A helical protein surface that mixes lysines and glutamates with nonpolar side chains poses an awkward chemical problem. A binder has to cover the greasy parts while leaving each nearby charge either a partner or access to water. The target here is a bacterial DUF1722 domain-containing protein, and the binder is an antibody Fv. All structures and binding effects below are model predictions, so none should be taken as an experimental result.

Target sequence: MNDNKKISQKLWAQNKYLVLSKSQKIYKDIRALLKKEDIAPDEVQLLIDQAIKLEENPKEVINSLQHIWGYFKNCAEKNAKEKFLNMIELYKYGKINKKEILIYLLTLLKKYPNKYLEDSNIFKEEEN

Starting Fv: VH: QVQLQQPGAELVKPGASVKLSCKASGYTFTDYYMHWVKQRPGHGLEWIGEINPNSGNTNYNEKIQKKATLTADKSSSTAFMQLSSLTSEDSAVYYCARAYAAFVLDVWGAGTTVTVSS VL: DILLTQSPAILSVSPGERVSFSCRASQSVLMFLHWYQQRTNGSPRLLIKYSSQSVSGIPSRFSGSGSGTDFTLSINSVESEDIANYYCQQTFSLPYTFGSGTKLEIK

This is the structural model for those sequences.
């Protein structure tokens, strides 16, 4: 018995913020796809792969990083928010790359654990 | 060029205060955190604290007796550290350093040598 | 506070040799470990950021590795200009801390 819906939902959860950092359109397309009764994991993977191949777009990256920041908004100290916003401005003007911001968000994730984010592939793309 | 200019030396008496300056040039002063680092002979490097020059907000090394007060002047692109109630243990070189992405000290001043007379 | 233990305190090698500097953290700092060089009478200079990332303007003979608690800085062929003290720094947790340093000497 295939459990296609569970597989597709797990695949999505792991790649949601990575996809959002690449294309809001593909993000929405996958969400629509996941509403189908008879979902195929290969369809979800195909769209994820299309998003991953896109060139970096700073607007989409900032949007995704701000969504991740939302997990820490209510628990992080004022100092953490100031550092995050400073890095977003530096990234916007090409003074740092997105890797620096992702590395910072990992420190917050260590301090304020969240299983959903811990399993997210956006944090893993820069490793190797 | 990105530069941090610090006075070379300060001679102070025990119990007094001193205000050390760090003038930034070649970059937008308010975009980057400024850190301060102490180096005593034989004790290596010790992180004192950091300031966001845009907001004036600070974080200090809580292990150091609260000797340091960090401030920043946007109009002169200058960060300051005031050291109070000086003793001979405060004789050291004090560096300012710019933080790339808030954490990585990519540009350092030449340091100010503070000598507390006995 | 996170203690960074650097060993050995002094390394003495011949020109052209490979040398490695060790930095061990008292608890995990992930990849938030940076390396600095300080020549006599000089300011610290950033060599390696985030454990293993290169820094513009630093010779390619310098490299870094490790994560968590055990970190290594390497020079694959030591040159006379590399005579200096080498410090690791963690920026994972406040207060940020430096290692005690390793002095490199050339025979």
């Amino acid at each position: 018995m295939n459990d296609n819906k569970k597989i597709s939902q797990k695949l999505w959860a792991q790649n949601k913020y990575l996809v959002l950092s690449k294309s809001q359109k593909i993000y929405k397309d996958i969400r629509a796809l996941l509403k189908k009764e008879d979902i195929a994991p290969d369809e979800v993977q195909l769209l994820i792969d299309q998003a991953i191949k896109l060139e970096e777009n700073p607007k989409e990256v900032i949007n995704s990083l701000q969504h991740i920041w939302g997990y820490f908004k209510n628990c992080a100290e004022k100092n953490a928010k100031e550092k995050f916003l400073n890095m977003i401005e530096l990234y916007k003007y090409g003074k740092i790359n997105k890797k620096e911001i992702l590395i910072y968000l990992l420190t917050l994730l260590k301090k304020y654990p969240n299983k959903y984010l811990e399993d997210s592939n956006i944090f893993k793309e820069e490793e190797n | 060029q990105v530069q941090l200019q610090q006075p070379g030396a300060e001679l102070v008496k025990p119990g007094a205060s001193v205000k050390l300056s760090c003038k930034a040039s070649g970059y937008t002063f308010t975009d980057y955190y400024m850190h301060w680092v102490k180096q005593r002979p034989g004790h290596g490097l010790e992180w004192i604290g950091e300031i966001n020059p845009n907001s004036g907000n600070t974080n200090y090394n809580e292990k150091i007796q609260k000797k340091a007060t960090l401030t920043a002047d946007k109009s002169s692109s200058t960060a300051f550290m005031q050291l109070s109630s000086l003793t001979s243990e405060d004789s050291a070189v004090y560096y300012c350093a710019r933080a790339y992405a808030a954490f990585v000290l990519d540009v350092w001043g030449a340091g100010t040598t503070v000598t507390v007379s006995s | 506070d996170i203690l960074l233990t650097q060993s050995p305190a002094i390394l003495s090698v011949s020109p052209g040799e490979r040398v490695s500097f060790s930095c061990r953290a008292s608890q995990s700092v992930l990849m938030f470990l940076h390396w600095y060089q300080q020549r006599t009478n000089g300011s610290p200079r950033l060599l390696i950021k985030y454990s293993s990332q290169s820094v513009s303007g630093i010779p390619s003979r310098f490299s870094g590795s490790g994560s968590g608690t055990d970190f290594t800085l390497s020079i694959n062929s030591v040159e006379s200009e590399d005579i200096a003290n080498y410090y690791c720094q963690q920026t994972f947790s406040l207060p940020y801390t430096f290692g005690s340093g390793t002095k490199l000497e050339i025979k």

Numbering runs sequentially along each chain and follows no antibody scheme. Binder residues carry a VH or VL label, and unlabelled residues belong to the target. The starting Fv has no reliably modelled position on the target, and it serves as the best design so far until something beats it.

The first design carries VH Y33K in CDR-H1, and predicted binding is weaker. An aromatic ring gives way to a flexible, positively charged chain. Neither version docks convincingly, so there are no trustworthy contacts to explain the difference.

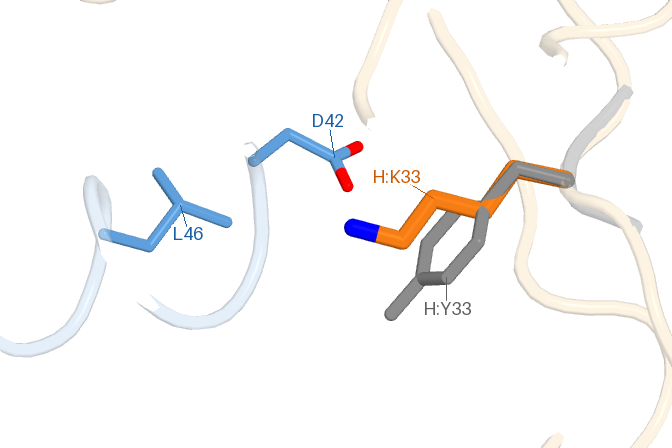
VH Y33K near target D42 and L46, with the old binder laid onto the new pose, the old side chain in gray, the new one in orange and target residues in blue. These views use one predicted model apiece and draw its polar contacts as dashes; only those that persist from model to model count as bonds in the text.

VH A101M, in CDR-H3, gives weaker predicted binding than the start. Methionine offers much more nonpolar surface than alanine, but the placement of the Fv stays uncertain, and I can't tell whether the extra length gets in the way.

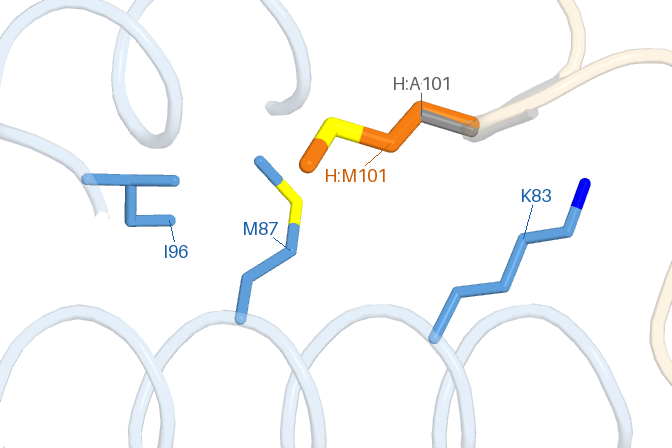
VH A101M near target K83, M87 and I96, with the old binder laid onto the new pose.

With VL Y50A in CDR-L2, predicted binding weakens. The mutation removes both a ring and a hydroxyl, although without a dependable model of the complex neither loss can be tied to a target residue.

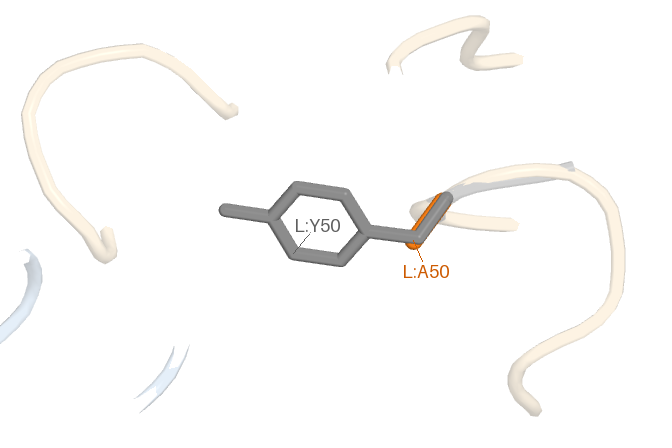
VL Y50A with the old binder laid onto the new pose and no target residue close enough to draw.

Next is VH F103W in CDR-H3, for which predicted binding is weaker. Tryptophan keeps the aromatic character and adds bulk. The binding mode is unresolved before and after, leaving the cause open.

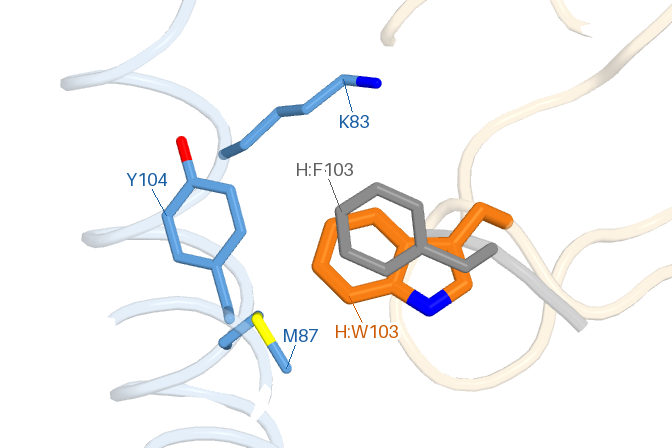
VH F103W with target K83, M87 and Y104.

VH A102L, in the same loop, comes out weaker in predicted binding. This larger hydrophobic side chain also fails to settle the Fv in one place, so contacts offer no explanation.

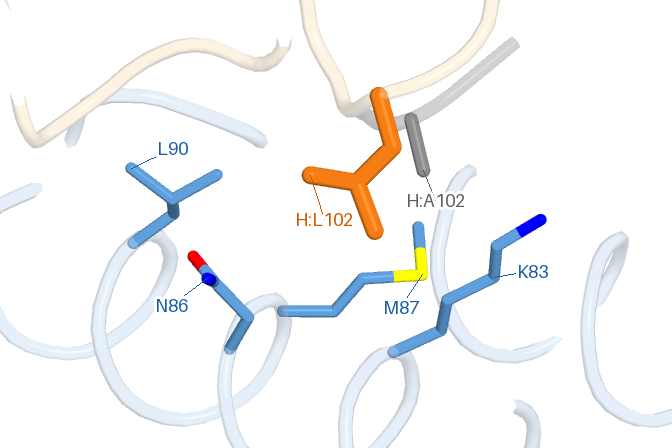
VH A102L with target K83, N86, M87 and L90.

For VL F32L in CDR-L1, predicted binding is much stronger. The Fv now takes up a well-defined position, with VL L32 resting against I103 and T107 on a target helix. My inference is that the smaller, branched leucine fits this surface better than a broad, flat ring, letting the other loops seat themselves too. There is no reliable phenylalanine complex to confirm a clash. This becomes the best design so far, and the following designs build on it.

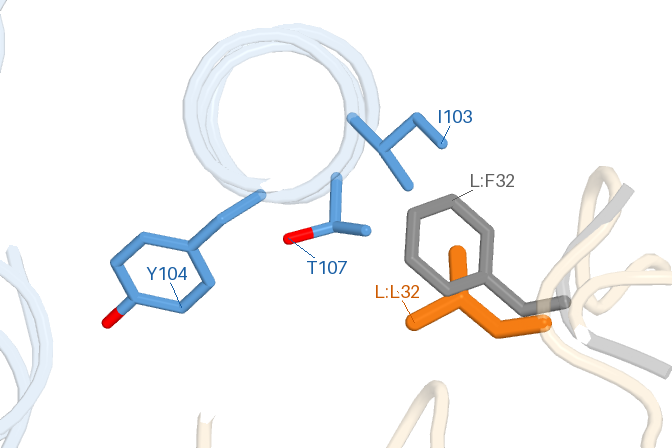
VL F32L with target I103, Y104 and T107.

Adding VH N52S in CDR-H2 makes predicted binding weaker. Both asparagine and serine hydrogen bond to E82, so the local contact survives. Elsewhere, however, VH Y33 loses contact with N86, and the backbone of VL F92 loses its hydrogen bond to K111. The shorter side chain may hold E82 only at the price of a shift across the interface.

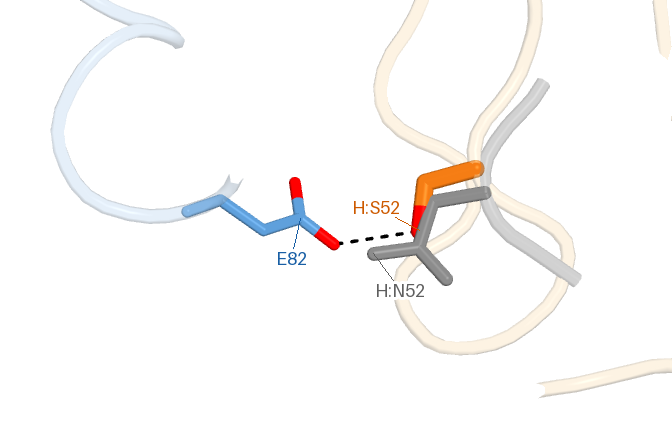
VH N52S with target E82.

The CDR-H1 pair VH Y32H + VH Y33F has weaker predicted binding than the best design so far. VH H32 lies against L90 as the tyrosine did. VH F33 keeps the contacts with K83 and N86 and adds E82, while VH Y100 gains a hydrogen bond to the backbone of K95. These contacts don't account for the decline, and neither mutation can be blamed individually.

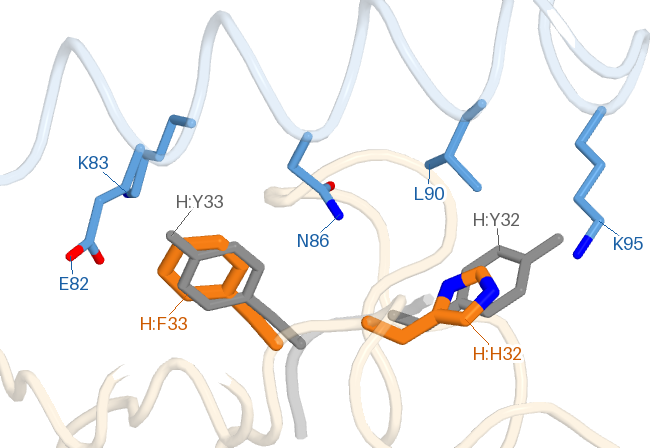
VH Y32H + VH Y33F with target E82, K83, N86, L90 and K95.

Predicted binding for VL Y96V, in CDR-L3, is much weaker. The tyrosine hydrogen bonds to K83, and with valine the whole complex becomes uncertain again. Valine has neither the reach nor the hydroxyl for that bond. The ring may matter too, since this position typically lies where VL meets VH and can support the neighbouring loops.

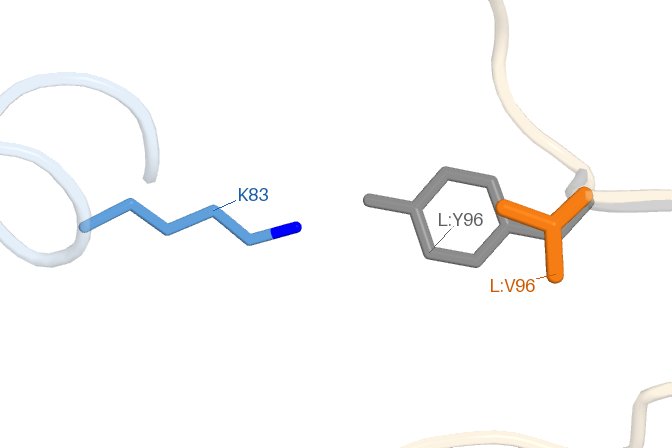
VL Y96V with target K83, the variant laid onto the earlier design's pose.

Combining VH A102D + VL L94Y gives stronger predicted binding. VH A102 simply rested against K83. VH D102 makes a backbone hydrogen bond to K83, and it both touches and hydrogen bonds to N86. A short polar side chain plausibly suits the amide of N86, which would also fit the earlier result with leucine, though that came from a different background. In CDR-L3, VL L94 only grazed E77, and VL Y94 grazes E77 and K83. The aspartate has the more obvious new interactions, but the pair shares the credit because neither mutation is tested alone.

Two hydrogen bonds disappear along the way, from VL Y50 to E100 and from VL Y96 to K83. Losing the latter in an improved design suggests that VL Y96 supplies more than that bond. Both mutations are carried forward in the new best design so far.

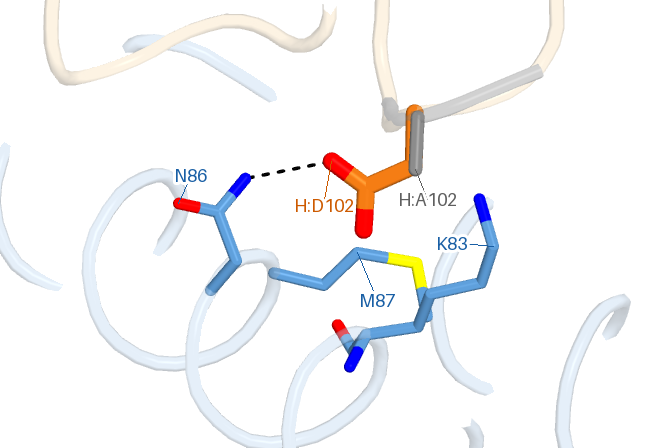
VH A102D with target K83, N86 and M87.

On this background, VH N52S yields weaker predicted binding. VH N52 now lies against E82 as well as hydrogen bonding to it, and serine keeps only the bond. The hydrogen bond from VH Y33 to E82 is also lost. In both backgrounds, then, serine retains its own bond while VH Y33 loses a contact, which suggests that asparagine helps organize the surrounding residues.

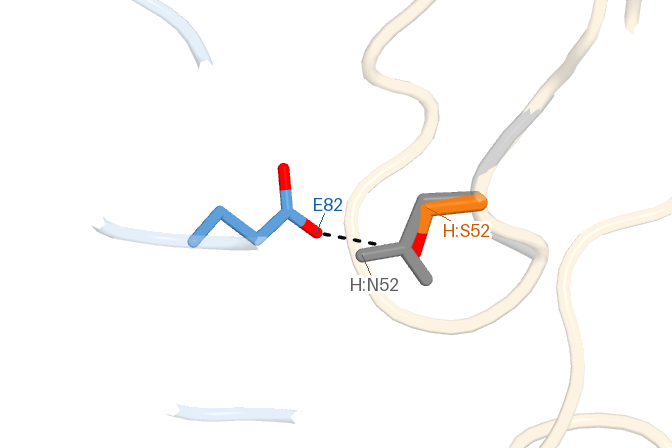
VH N52S with target E82.

VH D31N in CDR-H1 leaves predicted binding about the same. The backbone hydrogen bond to N86 remains, but the neutral amide gives up the salt bridge with K95, and VL L30 loses contact with T107. That salt bridge seems to contribute little, perhaps because water competes well for both charges. With no gain from the swap, the aspartate stays.

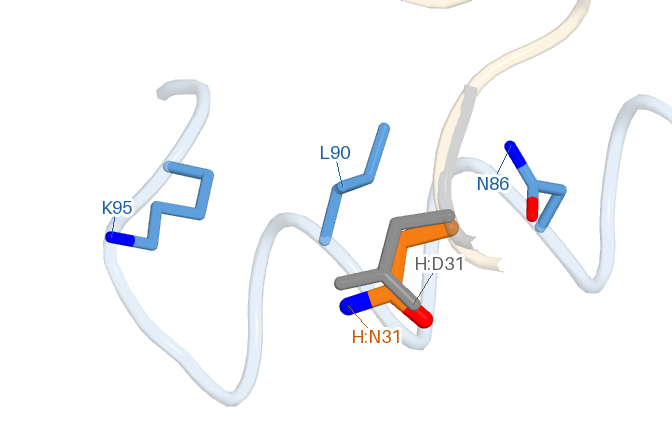
VH D31N with target N86, L90 and K95.

With VL S93D in CDR-L3, predicted binding is stronger. Serine only brushed K111, whereas aspartate sits against it and forms a salt bridge. The new carboxylate also comes close to the negatively charged E77, but the attraction apparently outweighs that repulsion. Compared with VH D31N, this shows that the modelled value of a salt bridge depends on its setting. The mutation is kept in the best design so far.

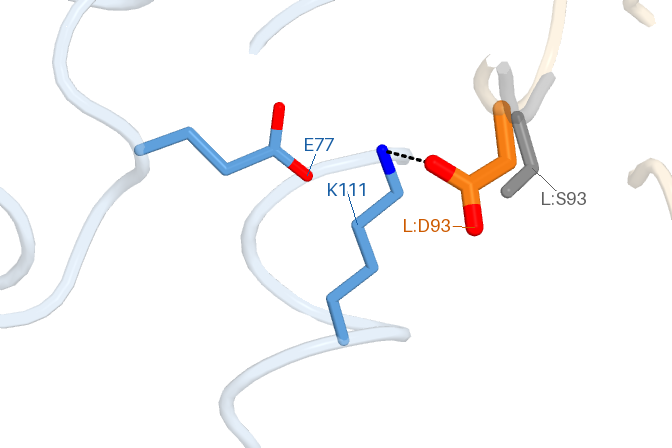
VL S93D with target E77 and K111.

VH F103H + VL Y50I makes predicted binding much weaker. Beforehand, VH F103 nestles among K83, M87 and Y104, and VL Y50 covers E100 and I103. Afterwards the Fv can no longer be placed with confidence. Histidine is smaller and more polar than phenylalanine, and isoleucine lacks tyrosine's flat face and reach. Either change could undermine the interface, and this design cannot separate them.

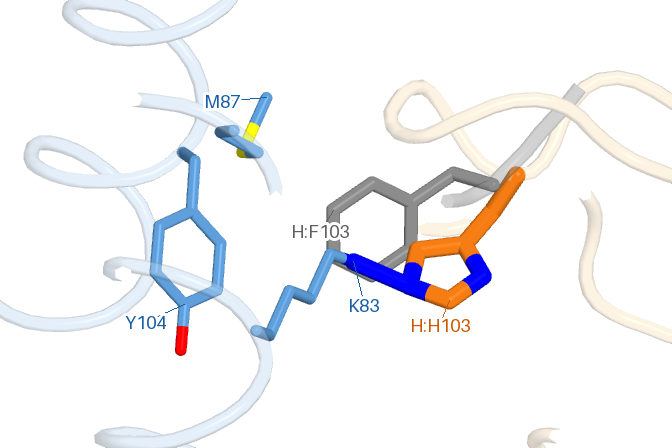
VH F103H with target K83, M87 and Y104.

The best design overall carries VH A102D + VL F32L + VL S93D + VL L94Y. Its predicted binding is much stronger than that of the start, and its interface is confidently modelled.

Final Fv: VH: QVQLQQPGAELVKPGASVKLSCKASGYTFTDYYMHWVKQRPGHGLEWIGEINPNSGNTNYNEKIQKKATLTADKSSSTAFMQLSSLTSEDSAVYYCARAYADFVLDVWGAGTTVTVSS VL: DILLTQSPAILSVSPGERVSFSCRASQSVLMLLHWYQQRTNGSPRLLIKYSSQSVSGIPSRFSGSGSGTDFTLSINSVESEDIANYYCQQTFDYPYTFGSGTKLEIK

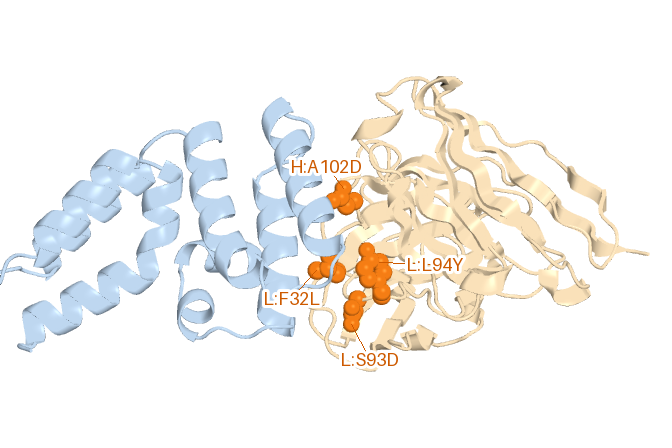
The whole final complex, with the target in pale blue, the binder in pale orange and side chains that differ from the start as orange spheres.

For this target, the predictions favor compact hydrophobic contact at I103 and T107, with leucine at VL 32 giving the clearest single gain. They also favor keeping VH F103 against K83, M87 and Y104, VL Y50 over E100 and I103, and tyrosine at VL 96.

The polar parts of the site appear to want matched partners. In the final model, E82 takes hydrogen bonds from VH Y33, VH N52, VH S55 and VH N57, while K83 pairs with VH E50. N86 bonds to VH D102, and N79 bonds to VH N59 and now also VL Y94. An aspartate at VL 93 is favored for K111, whereas the charge at VH 31, facing K95, looks optional.

The predictions argue against shortening VH N52 to serine, swapping VL Y96 for valine, or replacing VH F103 and VL Y50 together with histidine and isoleucine. Extra hydrophobic bulk at VH 101 to 103 also looks unhelpful, though that evidence comes only from designs whose placement is uncertain.